# Redesigning a Minibinder for the Silencing Factor RsfS

The target is ribosomal silencing factor RsfS, from Gammaproteobacteria.

Target sequence: MQGTQLVEFITEQLEDMKAKDIVVLDVAKLSPMADKIIVCTGTSSRHCRAVANSLLVEAKKAQMPPLGIEGLKEGGWVLLDMNEIIVHVMDQEHRDLFRLEQLWGGDSKHLNN

Starting minibinder: MTEEILQLIAQIKVFLRYAVLLLKRIARAVENIDPEVAELIEKAIEKTRESVKEVREIYKKVKQ

The predicted pose of the binder on its target:
Amino acid sequence: MQGTQLVEFITEQLEDMKAKDIVVLDVAKLSPMADKIIVCTGTSSRHCRAVANSLLVEAKKAQMPPLGIEGLKEGGWVLLDMNEIIVHVMDQEHRDLFRLEQLWGGDSKHLNN
Amino acid sequence: MTEEILQLIAQIKVFLRYAVLLLKRIARAVENIDPEVAELIEKAIEKTRESVKEVREIYKKVKQ
Repeated sequence: MQGTQLVEFITEQLEDMKAKDIVVLDVAKLSPMADKIIVCTGTSSRHCRAVANSLLVEAKKAQMPPLGIEGLKEGGWVLLDMNEIIVHVMDQEHRDLFRLEQLWGGDSKHLNN
Repeated sequence: MTEEILQLIAQIKVFLRYAVLLLKRIARAVENIDPEVAELIEKAIEKTRESVKEVREIYKKVKQ
């Protein structure tokens, strides 16, 4: 699973877990590590951990285990390396502080609120 | 001006965290080939995580 299908898979899992403000950023010209970044907001560190854990479990079931996860224990800003996509699960404080949309710029798309 | 400095700190923190993810990718690629290299990578990961913590402290001081 890759490209648009992978984006849809990830965003469906994030939506199922009630993550907010899901944004997909095209970073292929800006980062050698990934083609896209998906950013979302959880309501607490516990919610962020739950969202990230759910994505981890579902990705393993789909035979796409993440290449790496960082920040899961702390919860306020969890990173999942989904190969061509890096997923950021952030609480509101981190989301506001790091404003990744401004950092990476370009073709951001807001999926919900 | 303080806002611009905080954005730079945020940027470097993102890059450091991405470096950890990249090191993990390398460790996965070599784990069955060269365990000594994998061990060196784990040490690099630990040091990079320490740097992330230090950048966090810089942020706190600047934000005060």

Every structure and every binding outcome below comes from computation, not from a laboratory measurement.

## Mutant 1: Y18L

Tyr18 sits on the binder's first helix. Replace it with leucine: in which direction does Y18L push predicted binding?

Result: Downward; the mutant is predicted to bind worse than the starting design, which remains the current lead. Tyr18 packs against the target's Met33, Ile37, Ile86 and His88, and also hydrogen bonds to His88. Leu18 keeps only Met33, although the binder's Leu21 picks up Gly68. A likely reason is that leucine is smaller and has no polar group to offer His88.

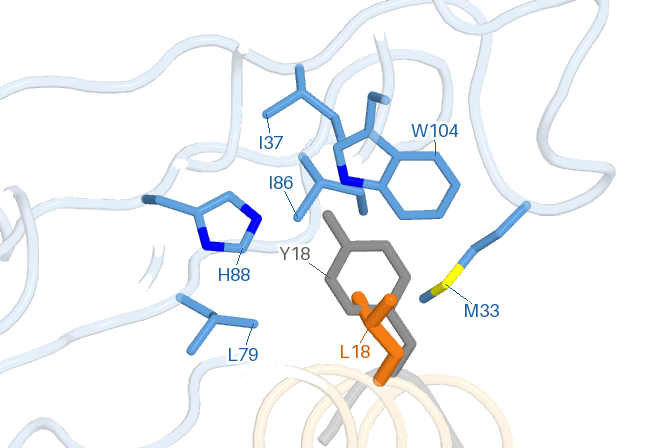
Close-up of Y18L, with the old side chain in gray, the new one in orange and the target's residues, including Met33, Ile86 and His88, in blue. The close-ups each come from a single predicted structure, whose polar contacts are dashed; some don't hold up in repeat predictions, and the text doesn't count them.

## Mutant 2: R17H, Y18W and R49K

Now three substitutions arrive together, two on helix 1 and R49K on helix 2. Pick the right word for this variant's predicted binding: stronger or weaker?

Result: Weaker, and by a large margin, so the current lead stays. In that lead, Arg17 hydrogen bonds to the backbone of the target's Glu70 and Trp77 and packs on Trp77 and Leu79. Tyr18 holds the contacts already described, and Arg49 forms a salt bridge with Glu70. None of the three new side chains can be placed with confidence. The loss therefore belongs to the set, and no single substitution can be blamed.

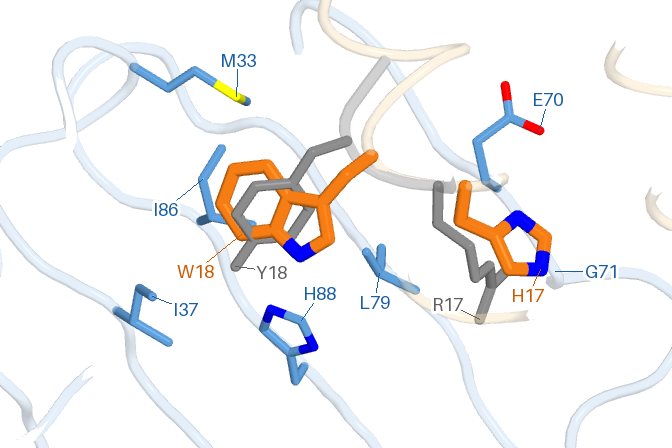
Close-up of Y18W and R17H, with the target's Met33, Glu70, Leu79 and His88 among the residues drawn.

## Mutant 3: Y18N

Asparagine is polar, but smaller than tyrosine and not aromatic. Should we worry that Y18N might wreck binding?

Result: Yes, binding is predicted to worsen, and the current lead is kept. Tyr18 combines packing on Met33, Ile37, Ile86 and His88 with a hydrogen bond to His88. The model gives Asn18 no reliable position, so none of those contacts can be counted on. Polarity alone probably cannot replace the ring's broad nonpolar surface.

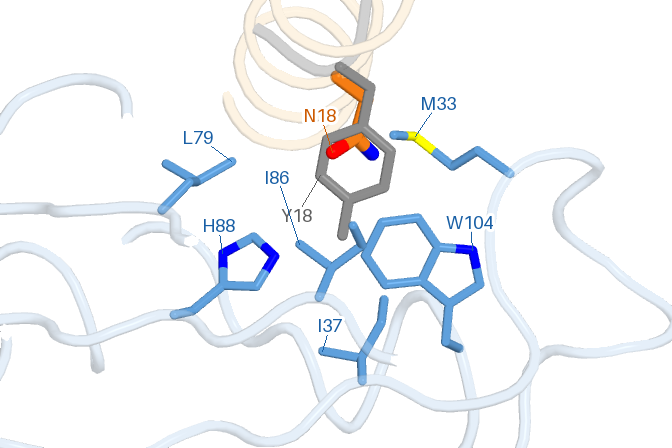
Close-up of Y18N, with the target's Met33, Ile37, Ile86, His88 and Trp104 among the residues drawn.

## Mutant 4: K13M

Lys13, on helix 1, gives up its charge for a flexible, nonpolar side chain. Would K13M be considered an affinity-maturing change?

Result: Yes, it is predicted to mature affinity, and by a large step; this mutant becomes the current lead. Lys13 packs on the target's Trp77, whereas Met13 packs on Phe98. Elsewhere, the binder's Arg56 gains a hydrogen bond to the target's His94. The inference is that an uncharged side chain suits the aromatic face of Phe98 better than a lysine would.

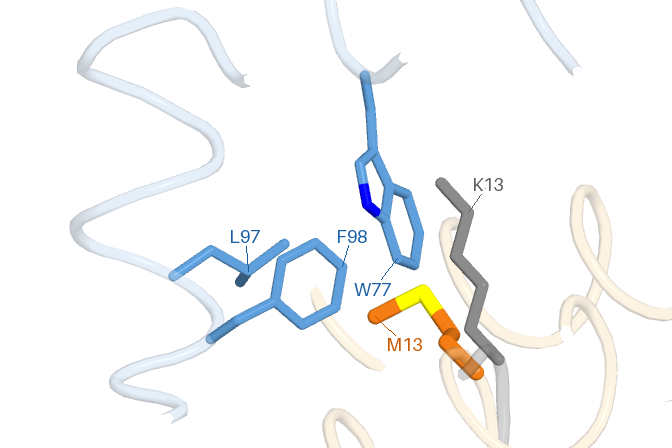
Close-up of K13M, with the target's Trp77, Leu97 and Phe98 drawn.

## Mutant 5: A27L

Ala27 also belongs to helix 1, and leucine makes it bulkier. Is A27L an upgrade over the current lead for predicted binding?

Result: No, it's a sideways move; predicted binding is about the same, and the current lead stays. Neither Ala27 nor Leu27 makes a steady contact with the target. The one recorded shift is at Tyr18, which loses its packing on Ile37. Extra nonpolar bulk probably does little where there is no target surface to cover.

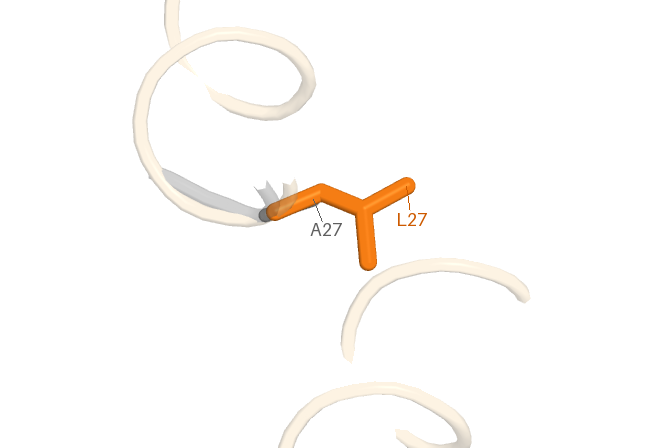
Close-up of A27L, where no target residue is close enough to be drawn.

## Mutant 6: A10G, Y18L and R28N

Three helix 1 positions change at once, and Y18L returns in new company. Would you expect this combination to destabilise the binder–target complex?

Result: Yes, the complex is likely destabilised, with a far worse prediction than the current lead, which is retained. Ala10 packs on Phe98, but Gly10 hardly reaches it. Tyr18, which in this lead also packs on Leu79 and Trp104, gives way to a leucine that touches only Met33. Asn28 keeps Arg28's hydrogen bond to the backbone of Leu67 but loses the packing there. Y18L alone was also predicted to be harmful in the starting design, so it plausibly contributes, but the shares cannot be separated.

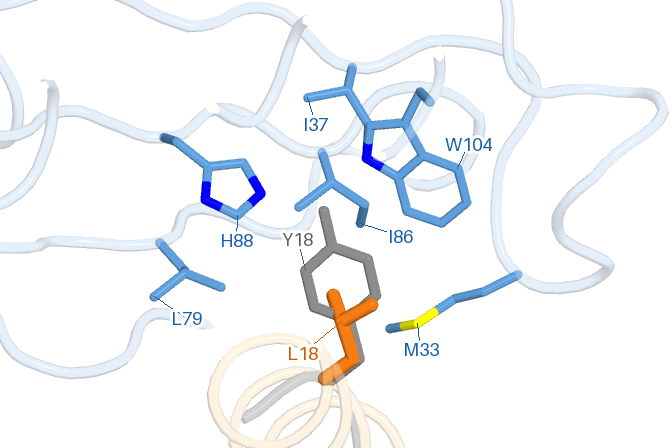
Close-up of Y18L in this combination, with the target's Met33, Leu79, Ile86, His88 and Trp104 among the residues drawn.

## Mutant 7: R25I

Further along helix 1, Arg25 becomes isoleucine. In which direction does R25I push predicted binding?

Result: Sharply downward, and the current lead holds. Arg25 forms a salt bridge with the target's Asp81, hydrogen bonds to the backbone of Asn83, and packs on Met33 and Leu67. Ile25 has no dependable placement. The probable cause is the missing positive charge: isoleucine can offer Asp81 neither a salt bridge nor a hydrogen bond.

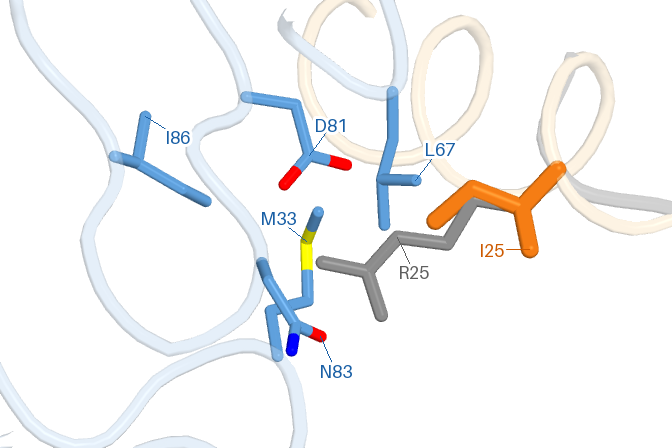
Close-up of R25I, with the target's Met33, Leu67, Asp81, Asn83 and Ile86 drawn.

## Mutant 8: Y18F

Phenylalanine keeps tyrosine's ring and removes only its hydroxyl. Pick the right word for the Y18F variant's predicted binding: stronger or weaker?

Result: Weaker, by a large margin; the current lead is unchanged. Phe18 still packs on Met33, Ile37, Leu79 and Ile86, but it loses the packing on His88 and Trp104 and the hydrogen bond to His88. The binder's Arg25 also loses its packing on Met33. Since the ring remains, the missing hydroxyl is the likeliest reason.

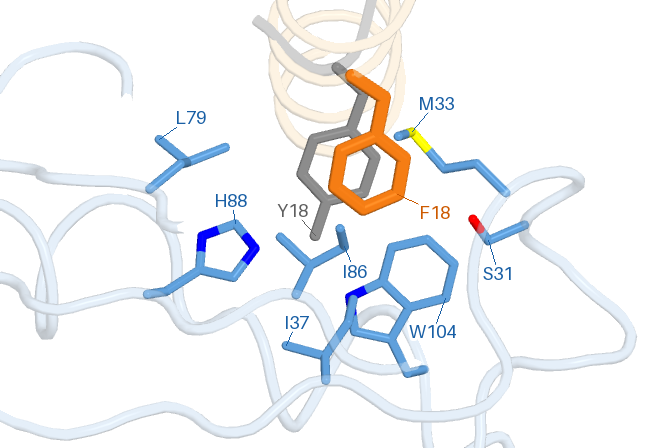
Close-up of Y18F, with the target's Met33, Ile37, Leu79, Ile86, His88 and Trp104 among the residues drawn.

## Mutant 9: K24F

Lys24, on helix 1, is replaced by a large aromatic residue. Is there reason to worry that K24F might wreck binding?

Result: No, it seems to leave predicted binding alone, and the current lead carries on. Lys24 packs on the target's Glu70, forms a salt bridge with it, and hydrogen bonds to the backbone of Ile69. Phe24 makes only loose contact with Leu67, Gly68, Ile69 and Glu70. The contacts alone do not explain why losing a salt bridge costs so little here.

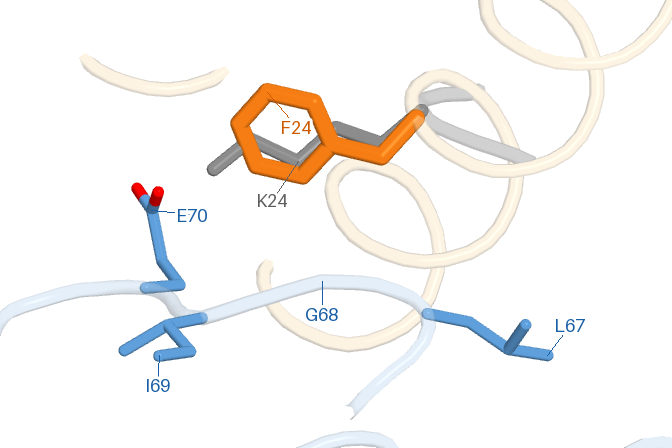
Close-up of K24F, with the target's Leu67, Gly68, Ile69 and Glu70 drawn.

## Mutant 10: Q11W, V52Y and R56K

One substitution falls on helix 1 and two on helix 2. Would this trio be considered affinity-maturing?

Result: Yes, it is predicted to mature affinity, and the mutant becomes the current lead. Gln11 packs on Leu103; Trp11 packs on Gln102 and Leu103 and hydrogen bonds to the backbone of Phe98. Tyr52 packs on Trp77, where Val52 had no steady contact. Lys56 loses Arg56's hydrogen bond to His94. Meanwhile, the binder's Gln7 gains contacts with Leu97 and Arg99, while Tyr18 and Arg25 lose some packing. Larger aromatic surfaces may help, but the gain belongs to the trio.

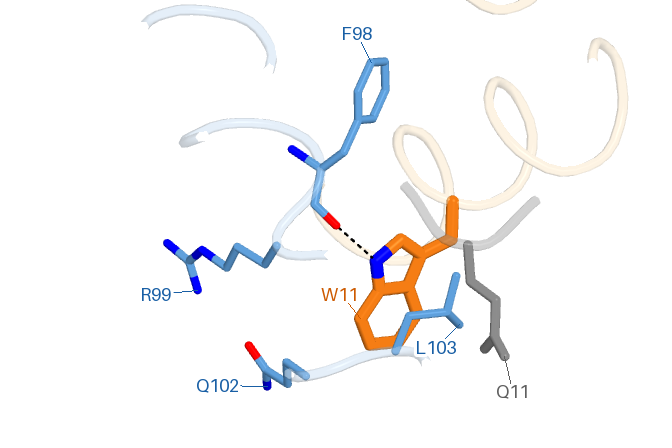
Close-up of Q11W, with the target's Phe98, Arg99, Gln102 and Leu103 drawn.

## Mutant 11: V14A

Val14, on helix 1, is trimmed to alanine. Is V14A an upgrade over the current lead for predicted binding?

Result: No, it's a steep downgrade, so the current lead stays. Val14 packs on the target's Trp77, Phe98 and Leu100; Ala14 retains only Trp77. Some hydrogen bonds appear elsewhere, from Gln7 and Arg17, while Ala10, Arg17 and Leu21 each lose a packing contact. Alanine is probably too small to fill the space that valine occupies.

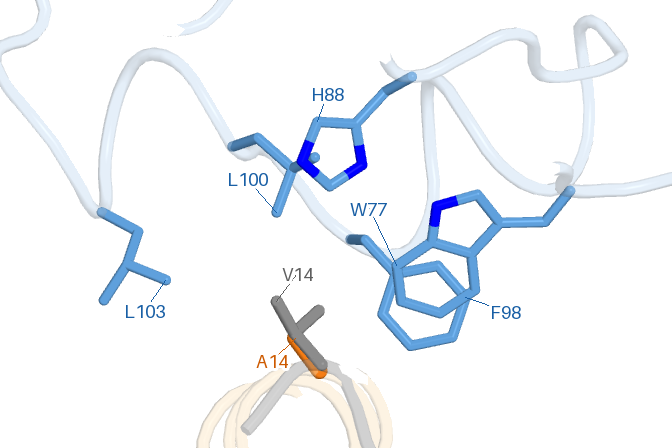
Close-up of V14A, with the target's Trp77, Phe98, Leu100 and Leu103 among the residues drawn.

## Mutant 12: Q7I, L22F and R25Q

All three substitutions lie on helix 1. Would you expect them to destabilise the binder–target complex?

Result: Yes, the complex is likely destabilised, and strongly; the current lead is kept. Ile7 still packs on Arg99 but drops Gln7's hydrogen bonds to Arg99 and to the backbone of Leu97. Phe22 adds Ile86 to Leu22's packing on Met33. Gln25 hydrogen bonds to Asp81, but Arg25's salt bridge is gone, as are its hydrogen bonds to the backbone of Met33 and Asn83. Losing the charge at position 25 may matter, though the grouping leaves that unproven.

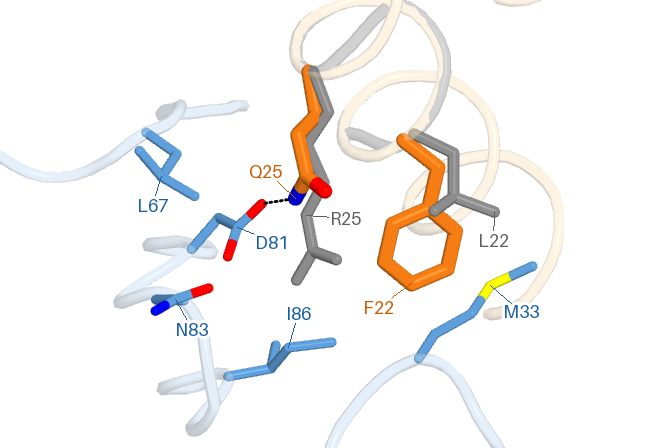
Close-up of R25Q and L22F, with the target's Met33, Leu67, Asp81, Asn83 and Ile86 drawn.

## Mutant 13: R17G

Arg17 loses its entire side chain. In which direction does R17G push predicted binding?

Result: Upward, and this mutant becomes the current lead. Arg17 packs on Glu70, Trp77 and Leu79 and hydrogen bonds to the backbone of Trp77, while Gly17 only grazes Trp77 and Leu79. Ala10, Val14 and Tyr18 each lose a packing contact too. Fewer contacts accompany a better prediction, so the contacts do not explain this gain.

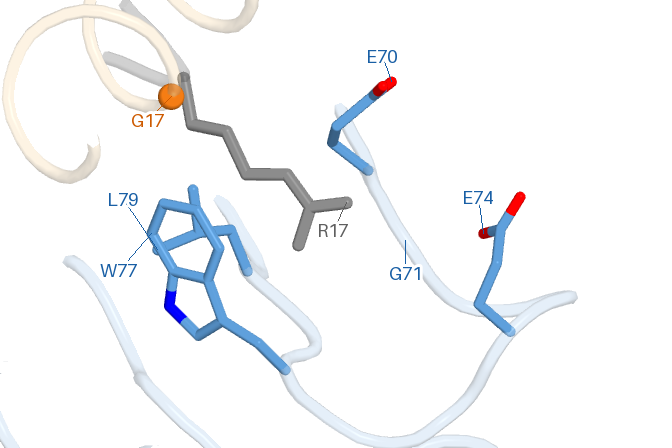
Close-up of R17G, with the target's Glu70, Trp77 and Leu79 among the residues drawn.

## Mutant 14: Y18P

Proline now takes the place of Tyr18, in the middle of a helix. Pick the right word for the Y18P variant's predicted binding: stronger or weaker?

Result: Weaker, by a large margin, leaving the current lead in place. Here Tyr18 packs on Met33, His88 and Trp104 and hydrogen bonds to both His88 and Trp104. Pro18 has no trustworthy placement. Proline lacks the aromatic ring and hydroxyl, and it commonly disrupts helices, so either loss could contribute.

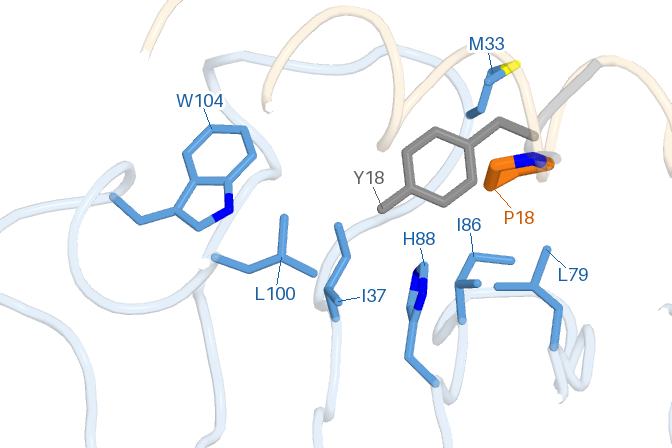
Close-up of Y18P, with the target's Met33, His88, Leu100 and Trp104 among the residues drawn.

## Mutant 15: V14I

Position 14 now grows slightly instead of shrinking. Is V14I something to worry about?

Result: Yes, binding is predicted to worsen, and the current lead survives. Val14 packs on Phe98 and Leu100; Ile14 keeps both and adds Trp77. The contact list therefore does not account for the decline. Perhaps the extra bulk fits poorly, but that is only an inference.

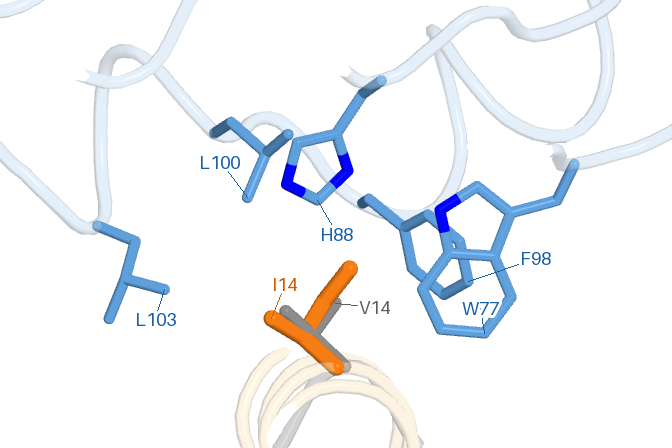
Close-up of V14I, with the target's Trp77, Phe98, Leu100 and Leu103 among the residues drawn.

## Mutant 16: W11V

Trp11 shrinks to valine, with nothing else altered. Would W11V be considered an affinity-maturing change?

Result: No, it is predicted to erode affinity, and the current lead is kept. Trp11 packs on Gln102 and Leu103 and hydrogen bonds to the backbone of Phe98; Val11 packs only on Leu103. Gln7 also loses its contacts with Leu97 and Arg99, despite small gains at Tyr18, Arg28 and Lys56. Valine's smaller, nonpolar side chain likely cannot replace tryptophan's reach and hydrogen bond.

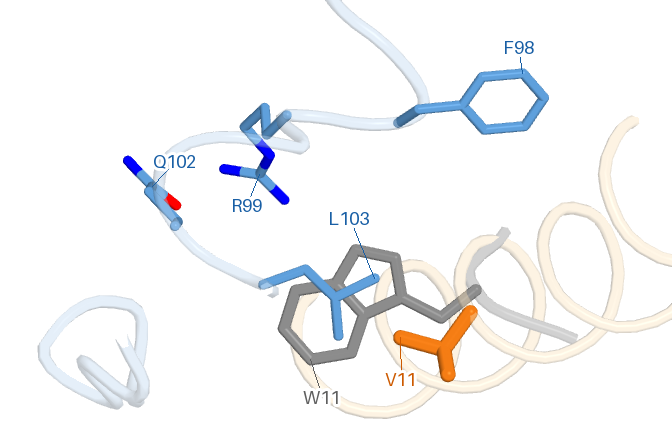
Close-up of W11V, with the target's Phe98, Arg99, Gln102 and Leu103 drawn.

## The overall best design

The R17G mutant finishes as the overall best, predicted to bind far better than the start. It carries Q11W, K13M, R17G, V52Y and R56K.

Final minibinder: MTEEILQLIAWIMVFLGYAVLLLKRIARAVENIDPEVAELIEKAIEKTRESYKEVKEIYKKVKQ

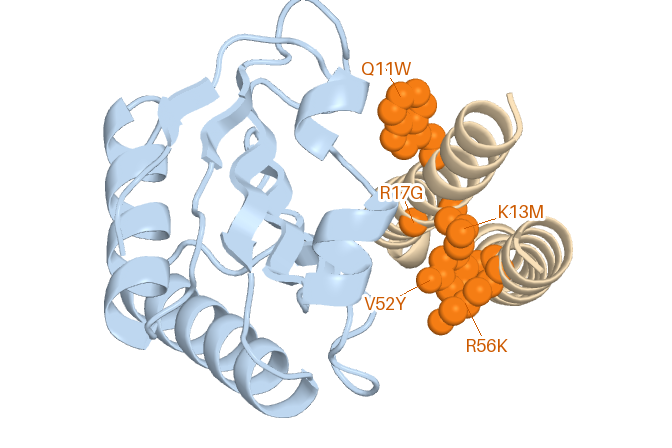
The whole final complex, with the target in pale blue, the binder in pale orange and the side chains that differ from the start as orange spheres.

## What RsfS wants from a binder

The predictions favor a first helix that carries most of the interface. At position 18 they favor tyrosine, which pairs an aromatic ring with a hydroxyl near the target's His88 and Trp104. Leucine, asparagine, phenylalanine and proline are each predicted to be worse there; tryptophan was tried only within a losing group.

At position 25, the predictions favor arginine facing Asp81. Isoleucine is strongly disfavored, and glutamine appears only in a group that fares badly. Position 14 favors valine, since both smaller alanine and larger isoleucine lower predicted binding. Near Phe98, methionine is favored over lysine at position 13, while tryptophan is favored over valine at position 11.

Not every contact earns its place. Glycine is favored over arginine at position 17, and replacing Lys24 with phenylalanine makes little predicted difference despite a lost salt bridge. On helix 2, Tyr52 packs on Trp77, but its own value remains unseparated from its partners'.

What to avoid, then, is stripping the hydroxyl from Tyr18, removing the charge from Arg25, or resizing Val14. Adding bulk at position 27, away from the target, offers no predicted benefit.